Designing a nanobody against a putative endonuclease

The target is a putative endonuclease from Thermodesulfobacteriota, or possibly one domain of it: MKNWQVYLLKCSDNSLYCGVTKDLDNRLSNHNNGTASKYTRSRLPVNIVAVKNDLTKKEAFKLEYQIKKLPAEKKISALKRGNPERGNPKK

The starting nanobody, numbered sequentially and not by an antibody scheme, is: EVQLVESGGGLVQPGGSLTLSCAASGFTFSPYIMAWYRQAPGKKRELVAGITRSGSPFYMDSVKGRFTISRDNAKNSVYLQMNSLRAEDTAVYYCAAKPLLRYDVEDYWGQGTLVTVSS

Co-folded model of the target and the binder:
């Protein structure tokens, strides 16, 4: 089932947070309410800056692990580069 | 044409209440996160409250317990109920529509409505 997302948040101190979810809508709300993560709670507000949609659970956790290991300056481009969002390129 | 039109701003005494409204047109409203931002003189624009596509609200600490955001997708509208207003709430309030799943689509912004809280 391909209903998982990997996402990056830009925090108020310009740092990046990487997470996984099946419900990005709800997860973002929880972050900005301060109930999702210690990291983001002290760095509100947070904004989504990249997302990869339509992943299996296995793919999502693997990608999250890979993104977390990258230097900050490479995280956004690595996640964006194969992003399957609305832009299906087969036009 | 995309439009977000705020209304409901005005002058109010400390402790008072106001309801801001934002009417949206020219785009499909329901898949957007809607948010209220504010900008006081000499300060940067800051997030106040937001509401997800499914209606889950979130608030910055400065307004929690005093402000309530809501949306009505049938009326393409978002609202901000502001209670227990303080002088530091004085600002121009902006409605914004933010795409959740597309970072390459720009946010939409209204022109703002002024709220003045004077003692």
């Amino acid at each position: 089932m391909k209903n998982w997302q990997v996402y990056l948040l830009k925090c108020s101190d310009n740092s990046l947070y990487c997470g996984v979810t099946k419900d990005l809508d709800n997860r973002l709300s929880n972050h900005n309410n301060g109930t999702a993560s210690k990291y983001t709670r002290s760095r509100l507000p947070v904004n989504i800056v990249a997302v990869k949609n339509d992943l299996t659970k296995k793919e999502a956790f693997k990608l999250e692990y890979q993104i977390k290991k990258l230097p900050a300056e490479k995280k956004i481009s690595a996640l964006k580069r194969g992003n399957p969002e609305r832009g299906n390129p087969k036009k | 044409e995309v439009q977000l039109v705020e209304s409901g701003g005005g002058l109010v005494q400390p402790g008072g209440s106001l309801t801001l409204s934002c009417a949206a047109s020219g785009f499909t409203f329901s898949p957007y996160i809607m948010a209220w931002y504010r900008q006081a003189p000499g300060k940067k624009r800051e997030l106040v409250a937001g509401i997800t596509r499914s209606g889950s609200p979130f608030y910055m600490d400065s307004v929690k317990g005093r402000f309530t955001i809501s949306r009505d997708n049938a009326k393409n509208s978002v609202y901000l109920q502001m209670n227990s207003l303080r002088a530091e709430d004085t600002a121009v309030y902006y409605c914004a529509a933010k795409p959740l799943l597309r970072y390459d689509v720009e946010d939409y912004w209204g022109q703002g409505t002024l709220v003045t809280v004077s003692s």

Every structure and binding outcome here comes from prediction, and none has been measured.

What happens if the binder's CDR3 loop takes Leu101 to Arg and Tyr103 to Asn? Leu101 only grazes the target, while Tyr103 rests on target Ala50 and Lys80. Predicted binding is essentially unchanged, and the starting sequence remains the working design. Arg101 brushes target Asn53, Asn103 finds no lasting partner, and two backbone hydrogen bonds from CDR2 disappear. Neither original side chain seems essential at this stage.

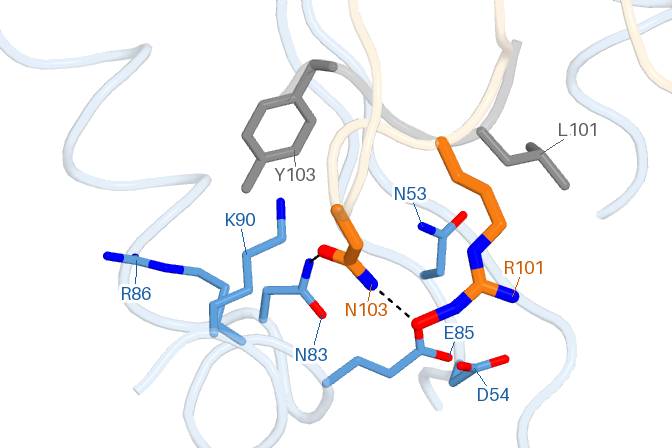
Tyr103 to Asn and Leu101 to Arg, with the old binder laid onto the new pose: old side chains are gray, new ones orange, and target residues, including Asn53, Glu85 and Arg86, blue. In every panel, a dashed line is a polar contact in that particular model; some don't hold up in repeat predictions, and the text doesn't count them.

Can CDR2 accept Arg53 to His and Pro57 to Leu? Arg53 forms a salt bridge with target Asp25, and the Pro57 backbone hydrogen-bonds to target Ser29 and Asn33. Predicted binding is greatly reduced, with no reliable placement of the binder. Proline's rigidity may hold the backbone ready for those bonds, although either mutation could be responsible.

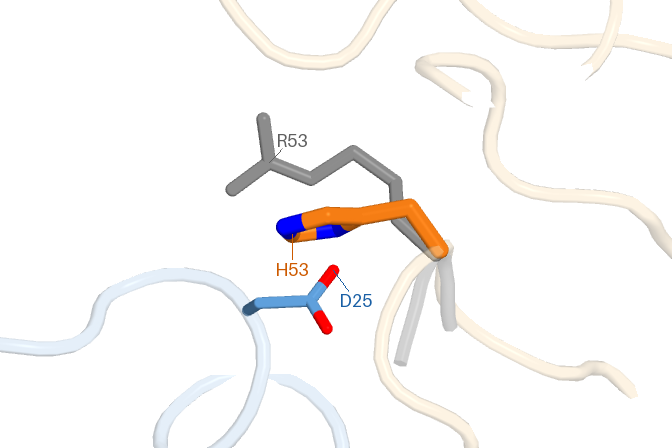
Arg53 to His beside target Asp25, overlaid on the earlier pose.

How about Arg53 to Gly, Phe58 to Tyr and Leu100 to Ile? Besides the salt bridge, this step involves Phe58's contact with target Ser29 and Asn32, and Leu100's with target Leu24 and Ile48. The set is predicted to be harmless, but is not kept. Tyr58 and Ile100 retain those partners, and Gly53 hydrogen-bonds to Asp25 through its backbone, so the salt bridge appears dispensable here.

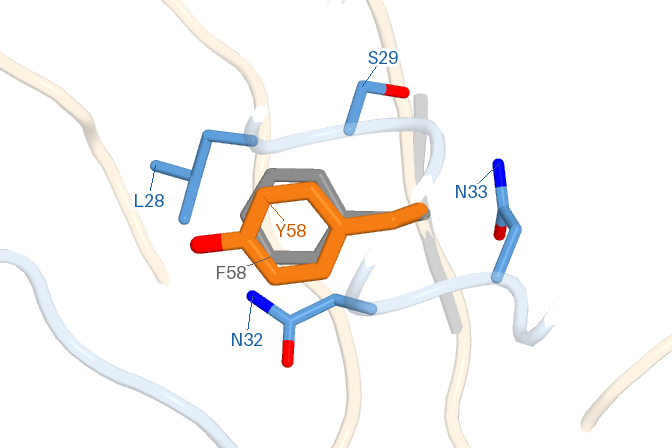
Phe58 to Tyr among target Leu28, Ser29, Asn32 and Asn33.

What follows from Thr52 to His and Tyr103 to Val, given that Thr52 lies against target Asp25 and Tyr103 against Ala50 and Lys80? The variant scores far below the working design and has no dependable pose. Since Tyr103 has already been replaced without cost, suspicion falls on the histidine ring, which may be too bulky for position 52.

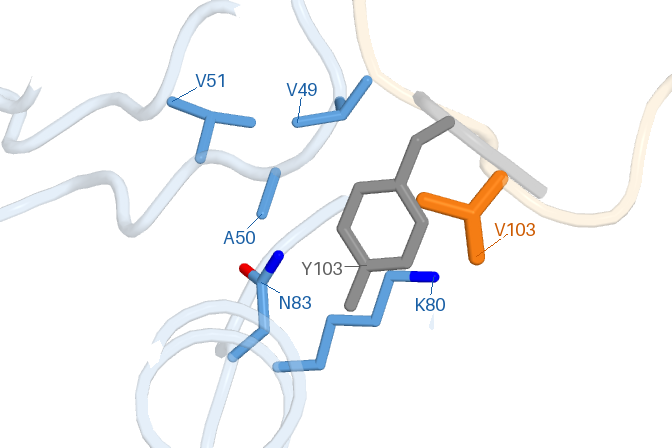
Tyr103 to Val near target Ala50 and Lys80, overlaid on the earlier pose.

Do Ser54 to Thr, Leu100 to Val and Asp104 to Tyr suit this surface? Ser54 hydrogen-bonds to target Asp25 through both backbone and side chain, Leu100 meets target Leu24 and Ile48, and Asp104 has no regular partner. By the model, this variant is much less likely to bind, and no convincing complex forms. An added methyl might crowd Asp25, or valine might fall short of the hydrophobic patch, but the three effects cannot be separated.

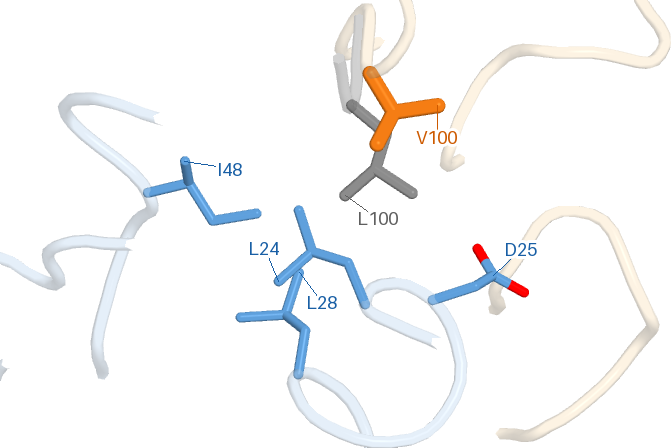
Leu100 to Val near target Leu24 and Ile48, overlaid on the earlier pose.

What about Thr52 to Arg, Phe58 to Ser and Tyr103 to Leu? On the target, the threonine touches Asp25, the phenylalanine Ser29 and Asn32, and the tyrosine Ala50 and Lys80. The combination is predicted to be very harmful, leaving the binder's position uncertain. Crowding at 52 and the loss of a ring against the target helix are both plausible causes.

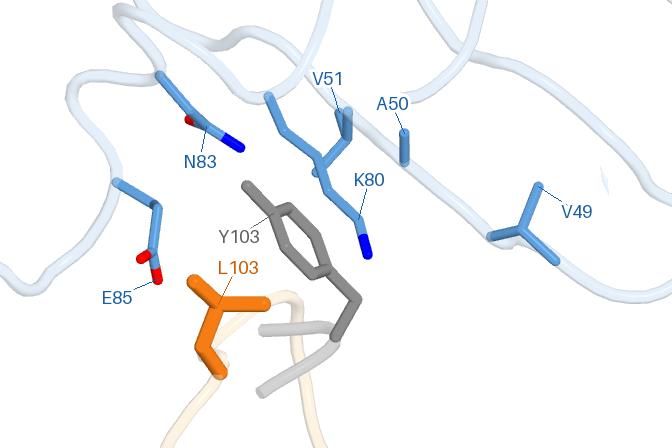
Tyr103 to Leu near target Ala50, Val51 and Lys80, overlaid on the earlier pose.

How does Phe58 to Tyr fare alongside Asp104 to Leu? Phe58 leans on target Ser29 and Asn32, while Asp104 holds nothing consistently. Predicted binding is improved, and both mutations enter the working design. Tyr58 keeps the same neighbors and Leu104 gains no stable contact, so the contacts do not explain the gain, and neither mutation can claim it alone.

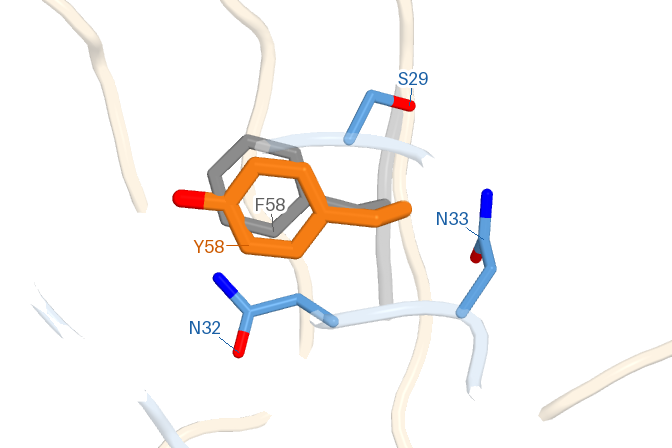
Phe58 to Tyr beside target Ser29, Asn32 and Asn33.

What if Thr52 to His is paired with Tyr58 to Gln, changing the residues that meet target Asp25, Ser29 and Asn32? The variant is predicted to bind far worse and cannot be placed with confidence. It repeats two features of earlier losses, a larger residue at 52 and no aromatic ring at 58, and either may be enough.

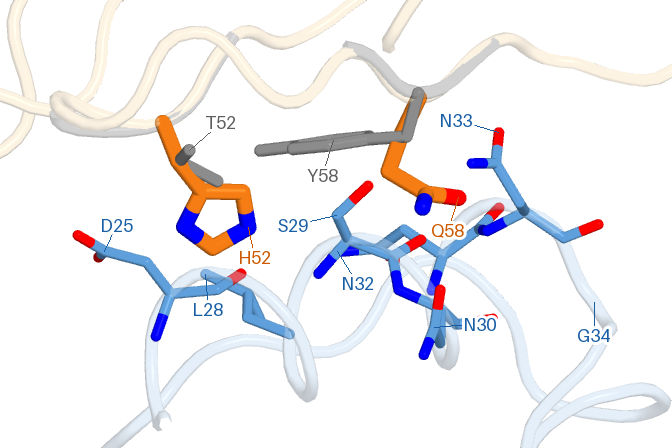
Tyr58 to Gln and Thr52 to His near target Asp25, Ser29 and Asn32, overlaid on the earlier pose.

Does the answer differ for Tyr58 to Leu with Arg102 to Glu? Tyr58 covers target Ser29 and Asn32, and Arg102 now has no persistent contact. Predicted binding is sharply reduced, and no trustworthy pose emerges. Hydrophobicity alone may not replace a flat ring at 58, though the charge reversal at 102 could also contribute.

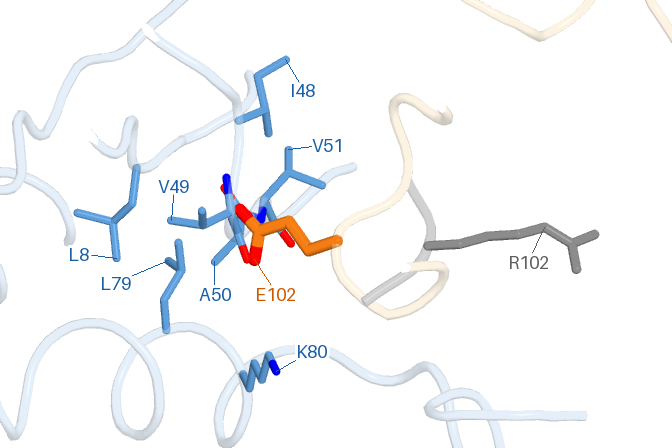
Arg102 to Glu near target Val49, Val51 and Lys80, overlaid on the earlier pose.

What comes of Pro57 to Leu with Leu101 to Ile? The proline's backbone bonds to target Ser29 and Asn33, whereas Leu101 just skims target Val51. This pair scores far below the working design, without a clear binding arrangement. Both variants carrying Leu57 have lost heavily, which suggests that proline helps shape CDR2, although it is not changed alone.

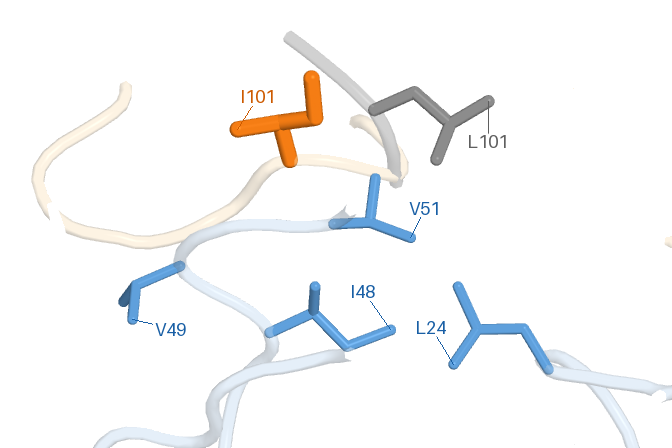
Leu101 to Ile near target Leu24 and Val51, overlaid on the earlier pose.

What is the effect of Glu106 to Lys and Asp107 to Ile, at CDR3 positions with no regular target contact? The pair is predicted to be helpful and is carried forward. Neither new side chain settles on the target, but binder Lys98 gains a hydrogen bond to target Asn47. Removing two nearby negative charges may free that lysine or alter the loop's shape.

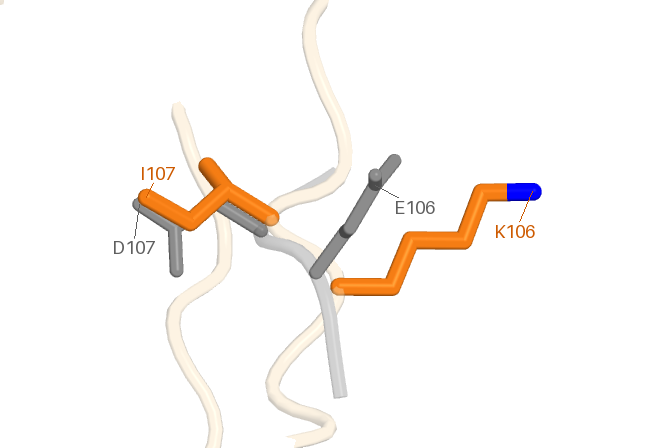
Glu106 to Lys and Asp107 to Ile, with no target residue close enough to draw.

How does CDR2 respond to Gly55 to Ala and Ser56 to Leu? Gly55 has no fixed partner, and Ser56 lightly touches target Asp25, Asn26 and Ser29. Predicted binding is greatly reduced. Leu56 now rests on target Asn26, and binder Ile33 and Tyr58 reach target Leu28, while Ser54 loses its packing against Asp25. New contacts evidently guarantee nothing; perhaps the turn needs a backbone shape that glycine adopts most easily.

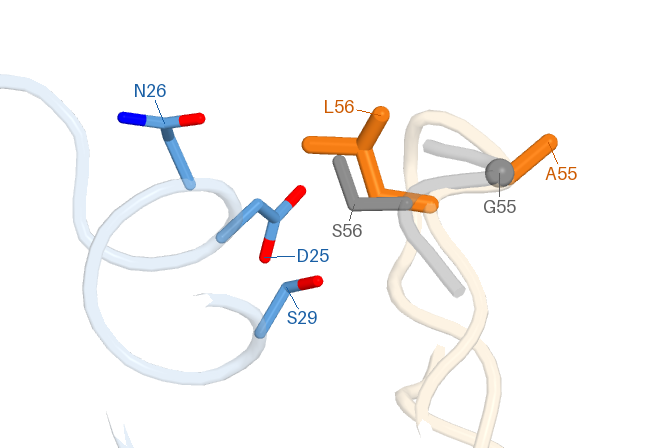
Ser56 to Leu and Gly55 to Ala beside target Asp25, Asn26 and Ser29.

Can polar residues serve, with Tyr58 to Asn, Leu100 to Asn and Tyr103 to Arg? On the target, Tyr58 contacts Ser29 and Asn32, Leu100 contacts Leu24 and Ile48, and Tyr103 now spans Val49, Ala50, Ile76 and Lys80. The model finds binding much less likely and offers no firm pose. Stripping hydrophobic surface from three contact sites at once is a likely reason.

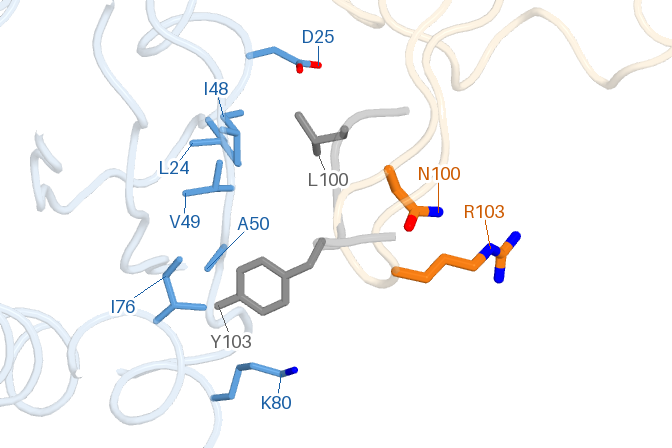
Tyr103 to Arg and Leu100 to Asn near target Leu24, Ile48, Ile76 and Lys80, overlaid on the earlier pose.

What do Arg53 to Tyr, Ser54 to Tyr and Tyr59 to Val bring? Arg53 and Ser54 both hold target Asp25, and the Tyr59 backbone bonds to target Asn33. The step is predicted to be very harmful, and the complex is left ill-defined. Two large rings probably fit poorly where a salt bridge and short hydrogen bonds surround the aspartate.

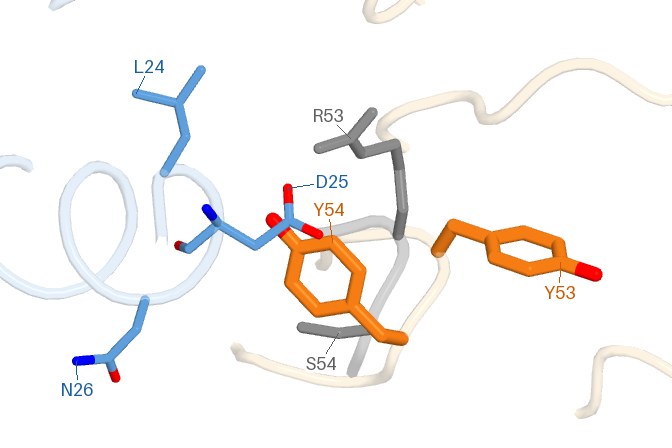
Ser54 to Tyr and Arg53 to Tyr around target Leu24, Asp25 and Asn26, overlaid on the earlier pose.

What do Lys98 to His, Pro99 to Ile and Arg102 to Asp do to CDR3? Lys98 hydrogen-bonds to target Asn47, Pro99 has no lasting contact, and Arg102 grazes target Val49. The variant scores far above the working design and replaces it. His98 lies against Asn47, Ile99 has no regular partner, and Asp102 brushes target Val51.

The binder also shifts, bringing its CDR1 residue Tyr32 onto target Leu24 and Val51, with a hydrogen bond to target Asn53. In exchange, CDR2 gives up a hydrogen bond to Asp25 and some contact with Ser29. Removing the proline may permit this rearrangement, but the credit belongs to the three mutations together.

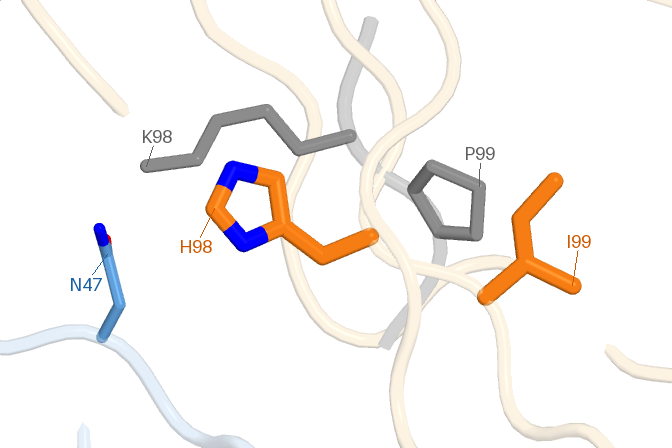
Lys98 to His and Pro99 to Ile near target Asn47.

Where do Ser56 to His and Leu104 to Ile lead? Both old residues make only glancing contact, Ser56 with target Ser29 and Leu104 with target Val49, Ala50 and Ile76. Predicted binding is about unchanged, so the working design stays. His56 settles against target Asn26 and Ser29, Ile104 behaves like the leucine, and binder Ser54 regains its bond to Asp25. Position 56 seems to have room for a larger residue in this pose.

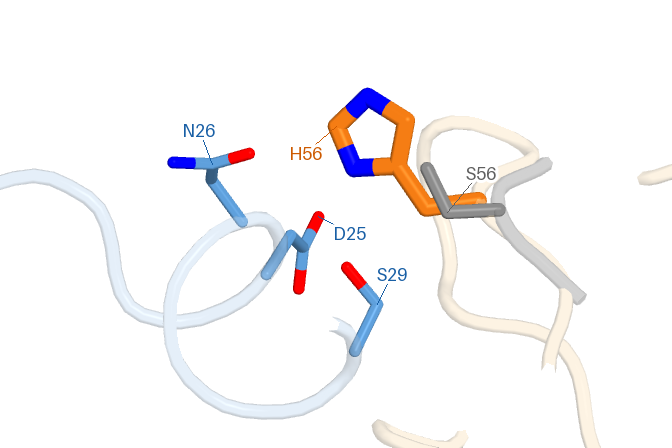
Ser56 to His beside target Asp25, Asn26 and Ser29.

How do Ile33 to Tyr in CDR1 and Tyr58 to Phe compare, when Ile33 sits on target Leu28 and Tyr58 on target Asn32? The variant is predicted to bind worse. Tyr33 contacts target Leu28 and Ile48 and hydrogen-bonds to Asn47, while Phe58 covers target Leu28, Ser29 and Asn32. Binder His98, however, loses Asn47, and Thr52 loses Ser29. The larger residue at 33 may displace useful contacts, or the hydroxyl at 58 may matter.

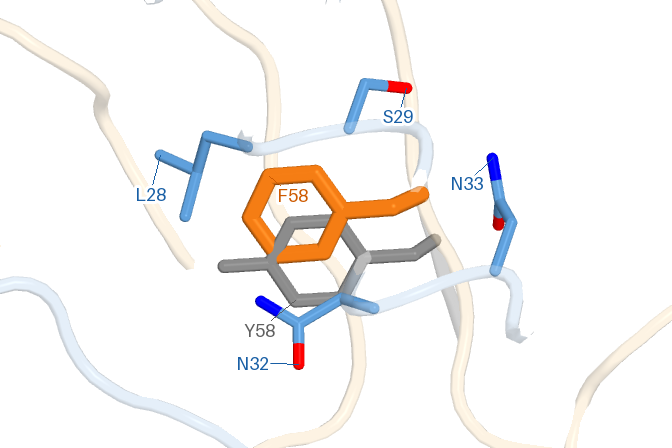
Tyr58 to Phe among target Leu28, Ser29, Asn32 and Asn33.

What results from Ile99 to Gln and Ile107 to Asp? Ile99 has no consistent partner, and Ile107 only just reaches target Asn47. Predicted binding is sharply reduced. Neither new residue engages the target, but the pose moves and binder Tyr32 loses target Leu24, Val51 and Asn53, even as CDR2 gains contacts. One or both isoleucines probably support the interface indirectly by shaping CDR3.

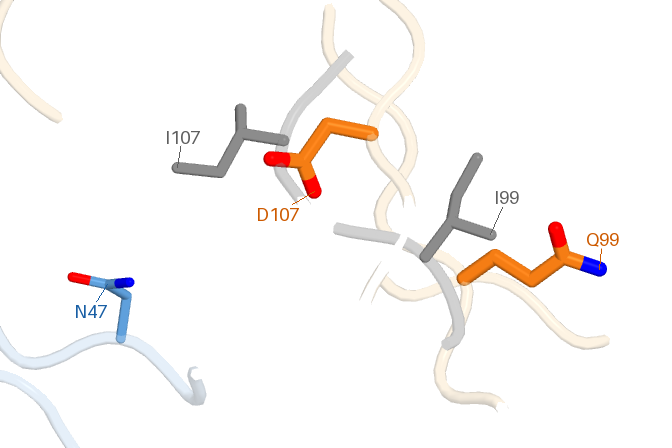
Ile107 to Asp and Ile99 to Gln near target Asn47.

What happens with Thr52 to Ala and Asp102 to Ala? Thr52 touches target Asp25 and Ser29, and Asp102 skims target Val51. The pair is predicted to be harmless, and is not adopted. Ala52 still meets Asp25, Ala102 has no stable contact, and binder Ser54 and Ser56 gain hydrogen bonds to target Asn26 and Ser29, respectively. This fits a preference for small residues at 52 and suggests that the charge at 102 is not essential.

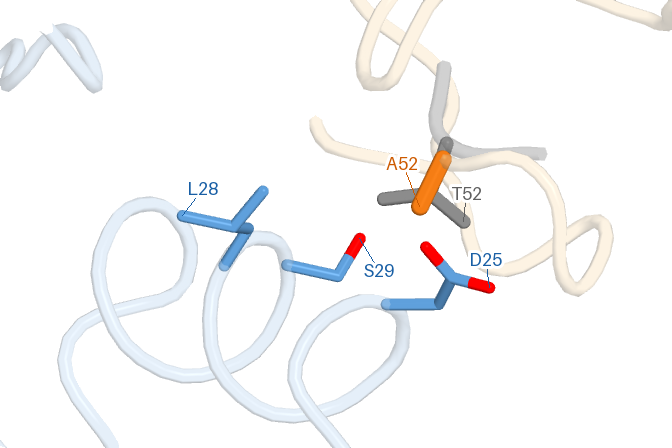
Thr52 to Ala beside target Asp25, Leu28 and Ser29.

The best design overall carries Phe58 to Tyr, Lys98 to His, Pro99 to Ile, Arg102 to Asp, Asp104 to Leu, Glu106 to Lys and Asp107 to Ile. It is predicted to bind far better than the start, with a confidently modelled interface. Its sequence is: EVQLVESGGGLVQPGGSLTLSCAASGFTFSPYIMAWYRQAPGKKRELVAGITRSGSPYYMDSVKGRFTISRDNAKNSVYLQMNSLRAEDTAVYYCAAHILLDYLVKIYWGQGTLVTVSS

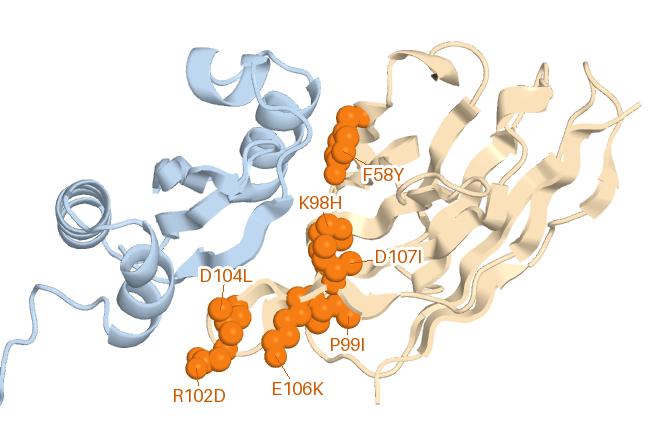
The whole final complex, with the target pale blue, the binder pale orange, and side chains that differ from the start as orange spheres.

The predictions favor a binder that covers both the target helix from Leu24 to Asn33 and the strand from Asn47 to Val51. Along the helix, they favor a small residue at binder position 52 and serine at 54 beside target Asp25, proline at 57 with its backbone bonded to target Asn33, and an aromatic ring at 58, tyrosine in the best design, against target Asn32. Binder Arg53 adds a salt bridge that appears replaceable. In CDR1, Ile33 covers target Leu28, and Tyr32 links target Leu24, Val51 and Asn53, while framework Leu47 rests on target Pro45.

Along the strand, binder His98 meets target Asn47, and binder Tyr103 and Val105 pair backbone to backbone with target Val51 and Val49. Their side chains supply largely hydrophobic packing, Tyr103 against target Ile76, Leu79 and Lys80, and Val105 against target Ile48 and Val49. The predictions also favor isoleucines at binder positions 99 and 107, despite how little they touch the target.

They disfavor bulky residues at binder positions 52 and 54, replacing Gly55 or Pro57, losing the ring at 58, and making several hydrophobic CDR3 positions polar together. Because every step combines mutations, each of these preferences is an inference from mutations tested in groups.